The site on this STAS domain protein from Rhodococcus posed a mixed chemical problem. Hydrophobic side chains lay among acidic and basic ones, beside a loop with exposed backbone groups, so a binder had to cover the greasy patches without leaving the polar atoms unpartnered. All structures and binding effects described here were predicted by computation, and none was measured in a laboratory.

The target sequence was: MLKRHQFKGTDRASGPARTPPRESSTVVVSISGDIDAASLRTVREQINTGIDEAARSLVVDVSQVTFLSIRGAEVLADAQWRAGADGVGFSLVTGSRAVDHTLRVTDLDNRFQCFTSVEDALAQLRDGRSLSMVPAPLGAWQAVG

The starting design, an 84-residue minibinder, was: MYKLYQIMIIKDKETGDYIVKIYDEDGNKIYEEEIPEDEFDFDKDYLFYEYGSFYVSLEEADYEIDEDSPDGIVALPIVEVSLN

A model of the two together, with the target as the first chain:
Amino acid sequence: MLKRHQFKGTDRASGPARTPPRESSTVVVSISGDIDAASLRTVREQINTGIDEAARSLVVDVSQVTFLSIRGAEVLADAQWRAGADGVGFSLVTGSRAVDHTLRVTDLDNRFQCFTSVEDALAQLRDGRSLSMVPAPLGAWQAVG
Amino acid sequence: MYKLYQIMIIKDKETGDYIVKIYDEDGNKIYEEEIPEDEFDFDKDYLFYEYGSFYVSLEEADYEIDEDSPDGIVALPIVEVSLN
């Protein structure tokens, strides 16, 4: 579950689409336990909320995930595509062998920008590489190395 | 056609027992059992006979075994079961 201290409820929906104001440059969604059939809807909803709230990038922390199903890997890939469509960067914090294994067997192990900790992710995404949501082909979203 | 099952085999480092979890293609956990160390055998064709209607053969699956892994994960087999 996301920890939220924001006053999202005070923002009234008055625009053509129900797009809440983005209040954070980078949003972190932390997931623990299993990503399986029982949790998949909740995980998808958490990630989608994070995409909606992020001004520049979303970090999904899966380092404490104990199992990732093949369907779960597809959800992460779909979320990356959806974030990109909204101009939001998408990164993972990894460190679970179960997650790494599923990503490898689904051929997704090289599709994500990965970090080993949330602190590293936040430092690198802020450290001159996270400039704008609408960068040219050489924008911050592709500058991993 | 084949159906895929993701299997997670974990060793409890304090007891030595194995925890075996099996997930179907949709990510449903269809089996979870703690098996005493002296009853667990990677070579048994009927390892999961008692959980239901399937026998899953670990002997023929392609996977690596790591008994000393820091996270307790011994193996992560992916098994294909043929459908007639």

On the target, loops supplied D34, D36 and the stretch from T66 to S69, while helices supplied A37, I70, R71, R97, A98, H101, T102 and V105. The binder met them with strands 1, 2 and 6 and with loop residues. Each round edited the binder and was compared with the parent sequence, the best design up to that point.

Round 1 tried Q6L+M8Y+D26E+D71E. On strand 1, Q6 had rested against target F67, S69 and I70 and hydrogen bonded to target T102 and the backbone of L68 and I70. M8 had touched target F67, and loop residues D26 and D71 had formed salt bridges with target R71 and R97, respectively. The set was predicted to be very damaging. The binder shifted, E26 kept its salt bridge and E71 lost contact. L6 retained the packing but none of the hydrogen bonds, which probably left polar target atoms unsatisfied.

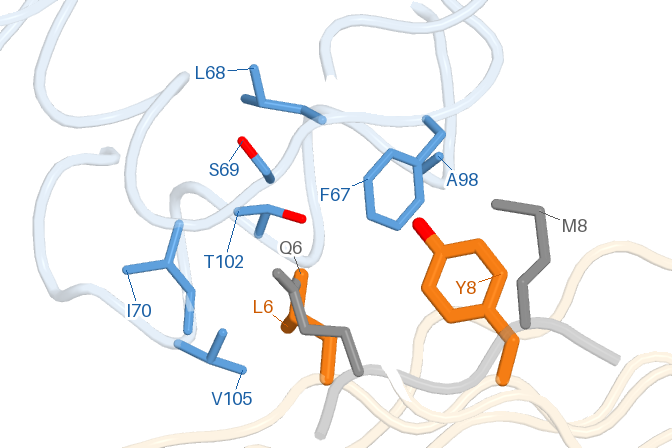
Q6L and M8Y near target F67, L68, S69 and I70, with old side chains in gray, new ones in orange and target residues in blue. Here and below, any dashes link polar atoms that lie close in one sampled model; the discussion ignores those that don't recur across predictions.

Round 2 made the loop edits G27M+D66E+I73D. G27 had shared a backbone hydrogen bond with target A37, D66 had grazed target R97, and I73 had lain against that arginine while bonding to it through its own backbone. Predicted affinity fell sharply, and the complex could not be modelled reliably. Crowding where glycine had sat was one possible cause.

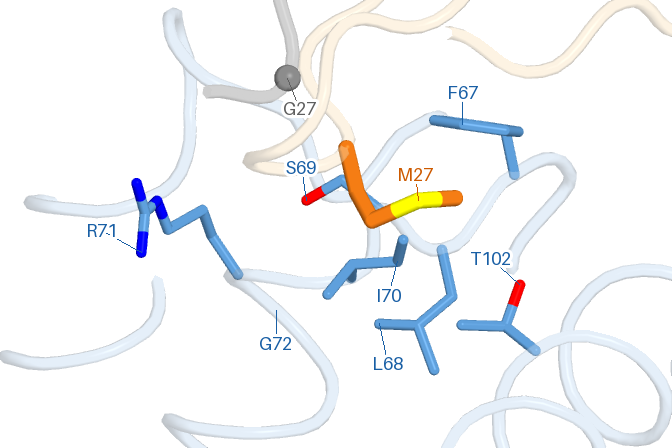
G27M, overlaid on the parent's pose, near target S69, I70 and R71.

In round 3, E25F+D66I+I78T changed loop residues that had only brushed target R71 and R97, along with the strand 6 isoleucine that had touched target V105. The variant was predicted to bind worse. F25 lay against target I70 and R71, I66 met target R97, and T78 added a hydrogen bond to target H101. However, the binder moved and lost the polar links from its D71 and I73 to target R97, which the added packing apparently did not repay.

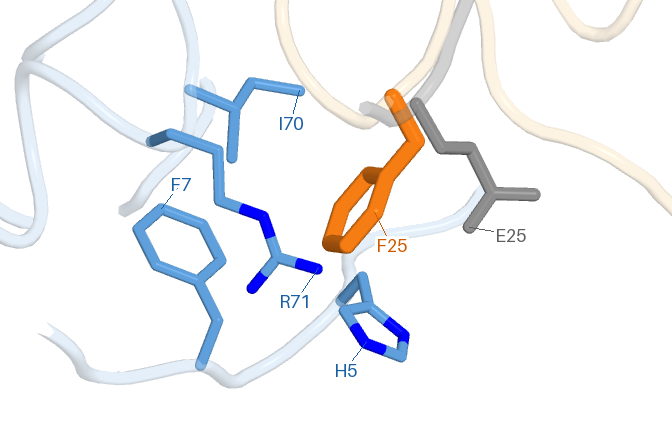
E25F near target I70 and R71, with the old binder overlaid on the new pose.

Round 4 combined Q6R+Y23N+D66P+I73W. Q6 had held its hydrogen bond network, Y23 on strand 2 had leaned on target F67, and D66 and I73 had sat by target R97. A large predicted loss followed, with no dependable binding arrangement. Arginine may have fitted the glutamine's site poorly, though the other edits could also have been responsible.

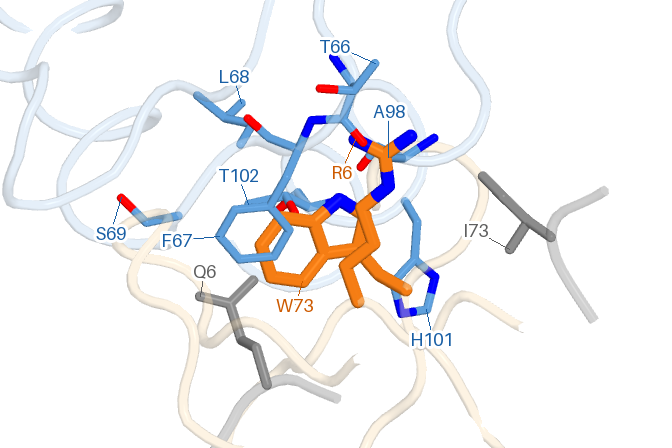
Q6R and I73W, overlaid on the parent's pose, near target F67, L68 and T102.

G27S+N28W+L76N came in round 5. G27 had bonded to the backbone of target A37, N28 had barely reached that residue, and loop residue L76 had met target H101 through both packing and a backbone hydrogen bond. Together the edits were predicted to be very harmful. In a shifted pose, S27 kept the backbone bond and added bonds to target S69 and R71, W28 covered target A37, and N76 moved against target A98 while still bonding to H101. These richer contacts did not explain the loss.

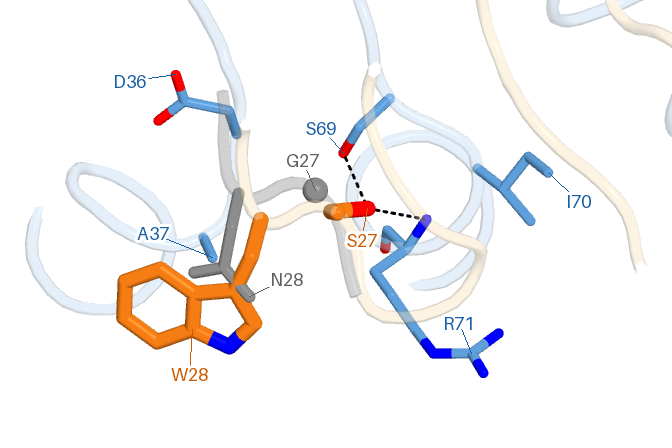
G27S and N28W near target A37, S69 and R71.

Round 6 tested Q6D+D66G+L76R, replacing the glutamine bonded to target L68, I70 and T102, the aspartate near target R97 and the leucine against target H101. The predicted loss was large. The binder shifted, D6 only skimmed target F67 and L68, and G66 had no lasting contact. R76 reached target F67 and hydrogen bonded to target A98 and T102. Aspartate was probably too short, and lacked the donor, to do the glutamine's work.

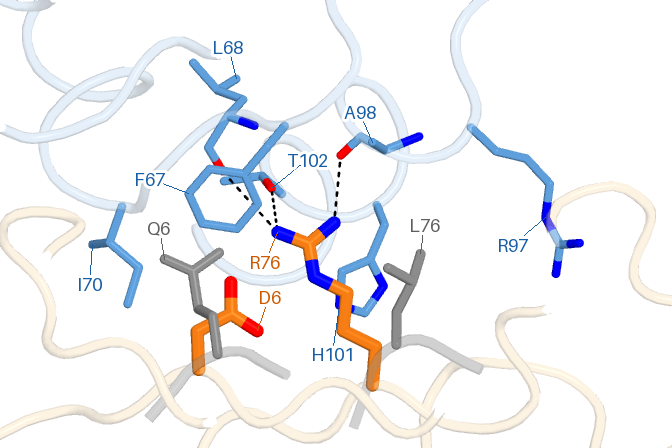
L76R and Q6D near target F67, L68, A98, H101 and T102.

For round 7, G27T+I73S+I78E altered the residues that had touched target A37, R97 and V105, respectively. The design was predicted to bind much worse, and its placement was uncertain. A branched side chain may have strained the glycine's loop, and a carboxylate would be an unfavorable neighbor for the target's valine.

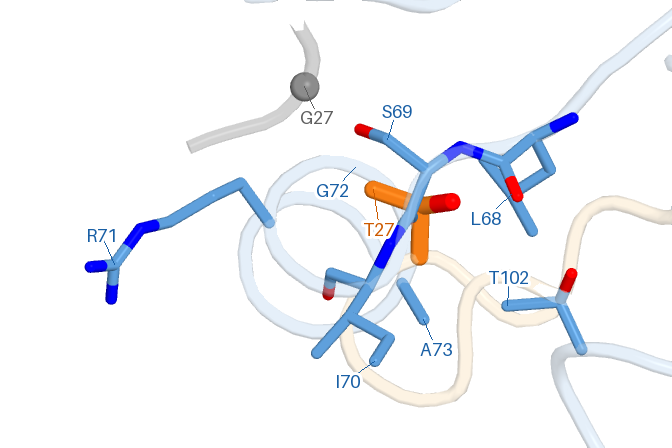
G27T, overlaid on the parent's pose, near target S69, I70 and R71.

Round 8 introduced Y5F+M8R+E64D+I73N. Y5 on strand 1 and E64 in a loop had made no lasting target contact, M8 had touched target F67, and I73 had engaged target R97. The combination was predicted to be advantageous and became the parent sequence. R8 stayed against target F67 and added a salt bridge to target D34. N73 bonded to the backbone of target T66, and the backbones of both D64 and N73 bonded to target R97, while F5 remained out of contact. As the binder shifted, its D71 salt bridge was lost, L76 moved onto target A98, I78 reached target H101 and E25 bonded to the backbone of target R71. The new polar pairings plausibly helped, but no single edit could be credited.

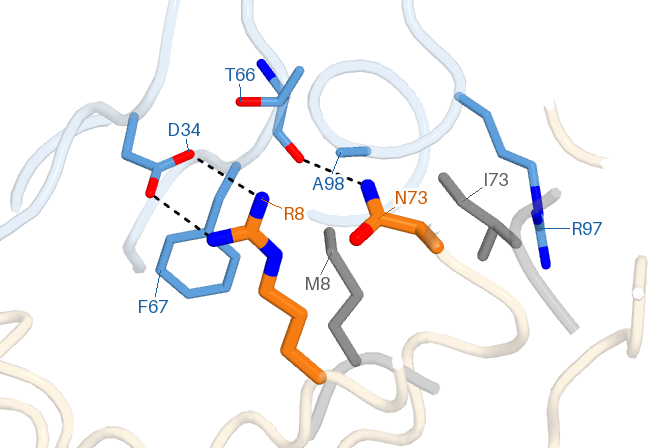
M8R and I73N near target D34, T66, F67 and R97.

Round 9 made Y2T+S53N+E59I, on strand 1, strand 5 and a loop, where none of the old residues had steadily touched the target. The edits were predicted to be harmless, with binding about unchanged, and were not carried forward. The new residues also stayed clear of the target.

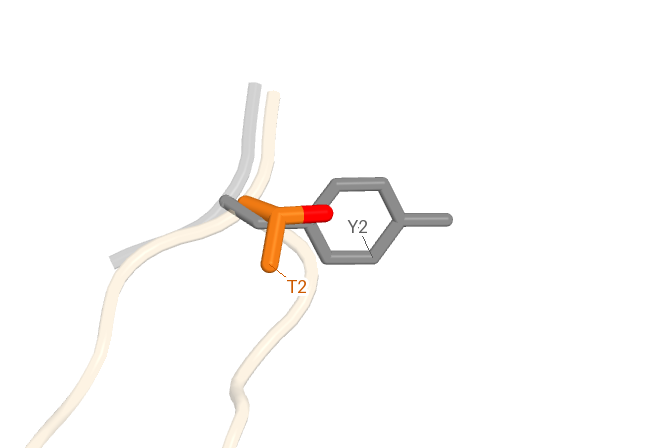
Y2T, with no target residue near enough to draw.

Y23K+D26T+S69D+I78T made up round 10. Y23 had touched target F67, D26 had paired with target R71, the binder's S69 had grazed target R97, and I78 had covered target H101 and V105. Predicted affinity fell steeply. K23 still touched target F67, D69 gained a salt bridge to target R97, and T78 hydrogen bonded to target H101. T26 gave up the salt bridge and bonded to the backbone of target A37 in place of G27. Trading nonpolar cover for polar side chains at positions 23 and 78 may have contributed.

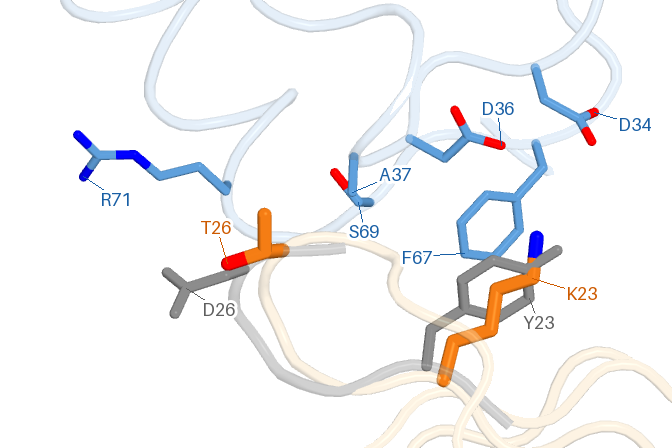
D26T and Y23K near target A37, F67, S69 and R71.

Round 11 brought Y23L+E25L+L76F+I78H. Y23 had met target F67, E25 the backbone of target R71, L76 target A98 and H101, and I78 target H101 and V105. This was predicted to be strongly damaging. L23 kept its contact and L25 added one with target I70, but F76 lost the backbone bond to target H101 and H78 touched only target V105. The binder's L4, G27 and D64 also lost contacts, suggesting that the new shapes disturbed the wider fit.

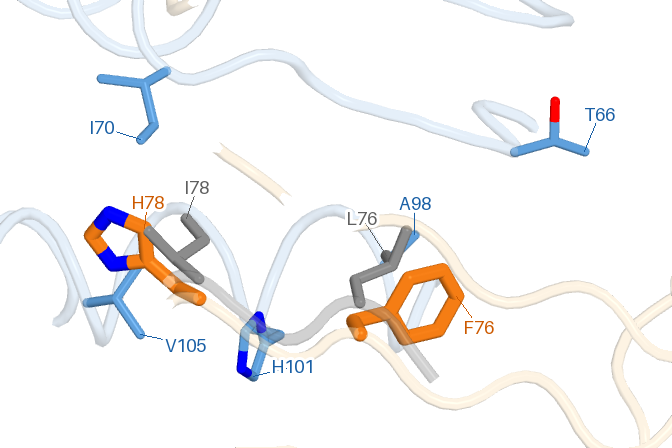
L76F and I78H near target A98, H101 and V105, with the old binder overlaid on the new pose.

In round 12, the edits were E25Q+D64V+N73T. E25 had bonded to the backbone of target R71, D64 to target R97, and N73 to both target T66 and R97. The result was a predicted loss. Q25 kept its bond and touched target I70, V64 lay against target H101, and T73 lost contact. The missing loop hydrogen bonds were the likeliest cost.

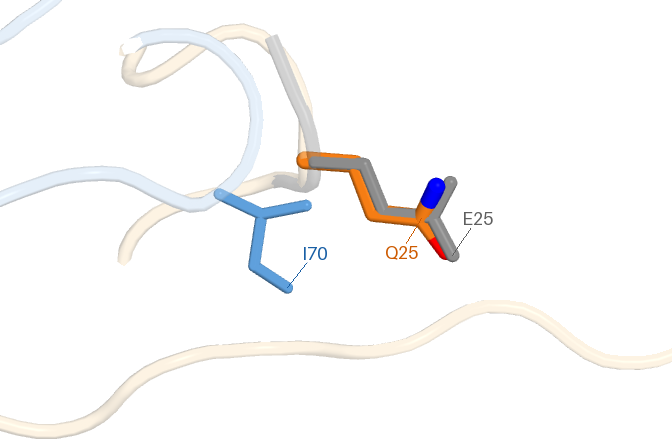
E25Q beside target I70.

Round 13 tried Q6M+E25D+N73H, changing residues that had hydrogen bonded to target L68, I70 and T102, to target R71, and to target T66 and R97, respectively. The variant was predicted to bind far worse. D25 kept its backbone bond, but H73 made no steady contact. M6 filled the glutamine's site without its hydrogen bonds, as leucine had, again suggesting that packing alone was insufficient there.

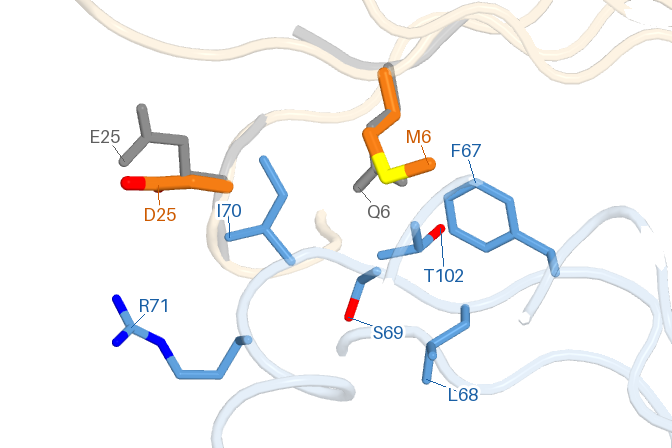
Q6M and E25D near target F67, I70, R71 and T102.

L4Y+Q6F+N28D+D64K followed in round 14. On strand 1, L4 had touched target I70 and Q6 had bonded to its backbone, while N28 had brushed target A37 and D64 had bonded to target R97. The edits were predicted to be severely harmful, and no trustworthy complex emerged. The aromatic rings may have crowded target I70, and phenylalanine could not supply the glutamine's hydrogen bonds.

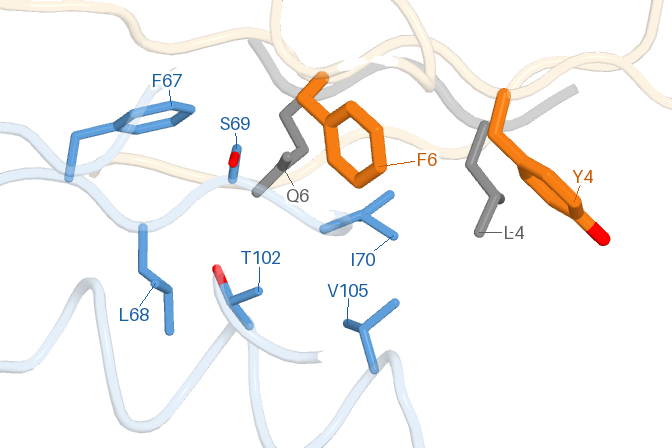
Q6F and L4Y, overlaid on the parent's pose, near target F67, I70 and T102.

Round 15 applied E25D+G27E+A75F to loop residues. E25 and G27 had bonded to the backbone of target R71 and A37, respectively, and A75 had lightly touched target R97. Predicted affinity fell a long way, leaving the pose unresolved. Every replacement of G27 had accompanied a large predicted loss, hinting that the loop depended on glycine's size or flexibility, although none was tested alone.

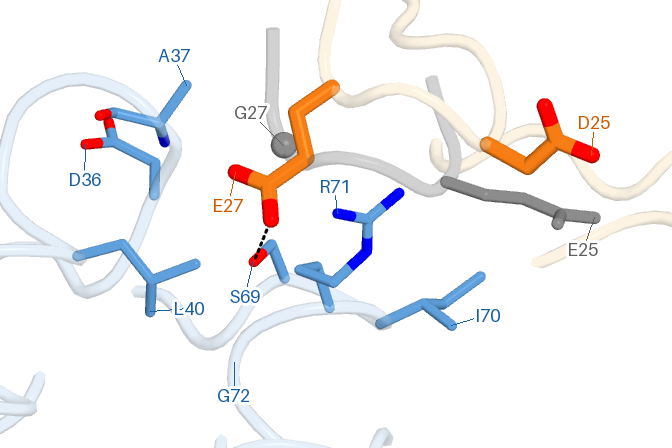
G27E and E25D, overlaid on the parent's pose, near target D36, A37 and R71.

Round 16 made D17N+D43E+E50I, on strand 2, a loop and strand 4. None of these residues had kept contact with the target. The set gave a predicted gain and became the parent sequence. The new residues made no steady contact either, so the interface did not explain the result. An effect on the binder's fold or its reduced negative charge was possible.

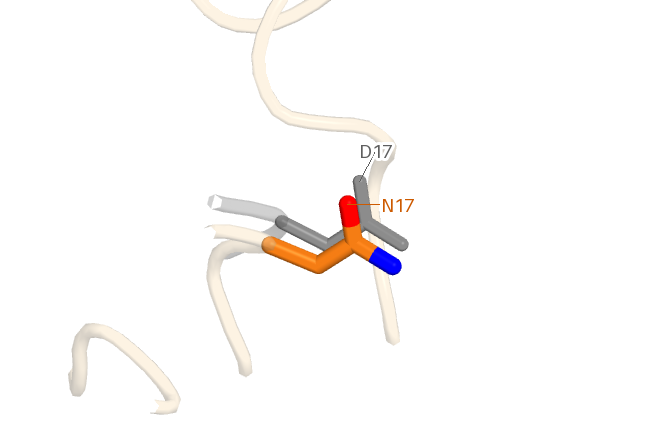
D17N, with no target residue within drawing range.

Round 17 combined F5Y+Q6E+E25D+L76I. F5 had been out of contact, Q6 had held its network, E25 had bonded to target R71, and L76 had met target A98 and H101. A large predicted loss resulted, without a credible pose. Glutamate has nearly the shape of glutamine but carries a charge and lacks the amide donor, so it may have been a poor partner for the target backbone.

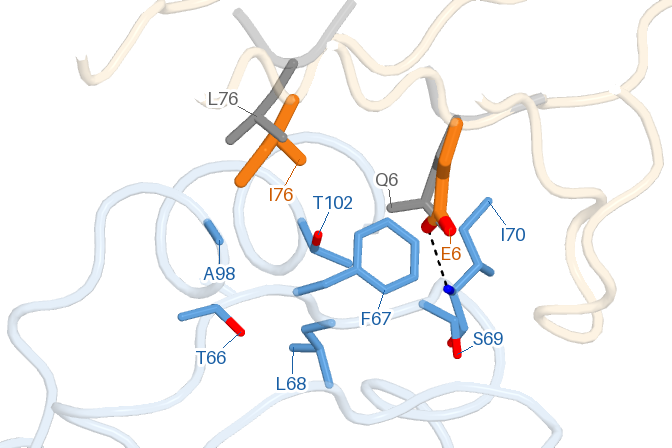
Q6E and L76I, overlaid on the parent's pose, near target L68, I70, A98 and T102.

In round 18, R8M+D64K+S69N replaced the arginine that had met target D34 and F67, the aspartate bonded to target R97 and the serine grazing it. The design was predicted to bind much worse. M8 still touched target F67 but had no salt bridge, K64 lost contact, and N69 remained marginal. The binder's N73 and V74 also lost their hydrogen bonds. Repulsion between the lysine and target R97 may have displaced that loop, compounding the loss of the salt bridge.

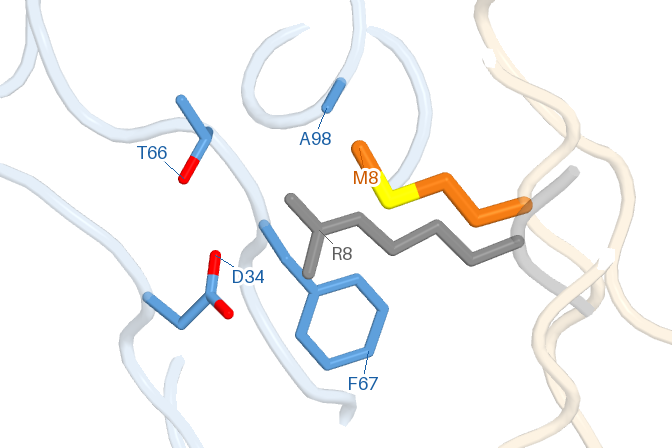
R8M near target D34 and F67.

The best design overall came from round 16 and carried Y5F+M8R+D17N+D43E+E50I+E64D+I73N. It was predicted to bind far better than the starting design, and its interface was modelled with confidence.

Its sequence was: MYKLFQIRIIKDKETGNYIVKIYDEDGNKIYEEEIPEDEFDFEKDYLFYIYGSFYVSLEEADYDIDEDSPDGNVALPIVEVSLN

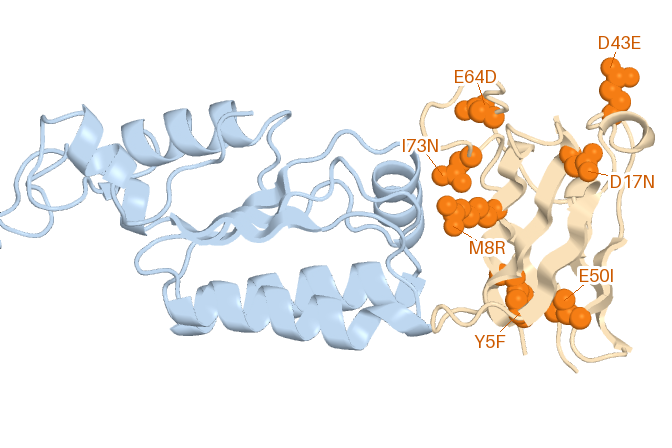
The final complex, with the target in pale blue, the binder in pale orange and side chains that differ from the start as orange spheres.

The predictions favored a binder that paired the target's polar groups while covering its hydrophobic ones, though edits always came in groups and each position's role was inferred. The clearest preference was for glutamine at binder position 6, whose neutral amide served target T102 and the backbone of L68 and I70. Arginine at position 8 suited both target D34 and F67, with the binder's Y23 also against F67 and its L4 against target I70. In the nearby loop, the favored pattern was a backbone bond from position 25 to target R71, aspartate at 26 for the salt bridge and glycine at 27 beside target A37.

Around target R97, the predictions favored backbone hydrogen bonds from the binder's D64, N73 and V74, with the asparagine also reaching target T66. The aliphatic L76 and I78 were the preferred cover for target A98, H101 and V105. They argued against replacing Q6 or G27, putting lysine at position 64, exchanging Y23 for a nonaromatic residue, or placing polar or aromatic side chains at positions 76 and 78. Extra contacts often accompanied weaker predicted binding, so preserving the existing hydrogen bonds appeared to matter more than adding packing.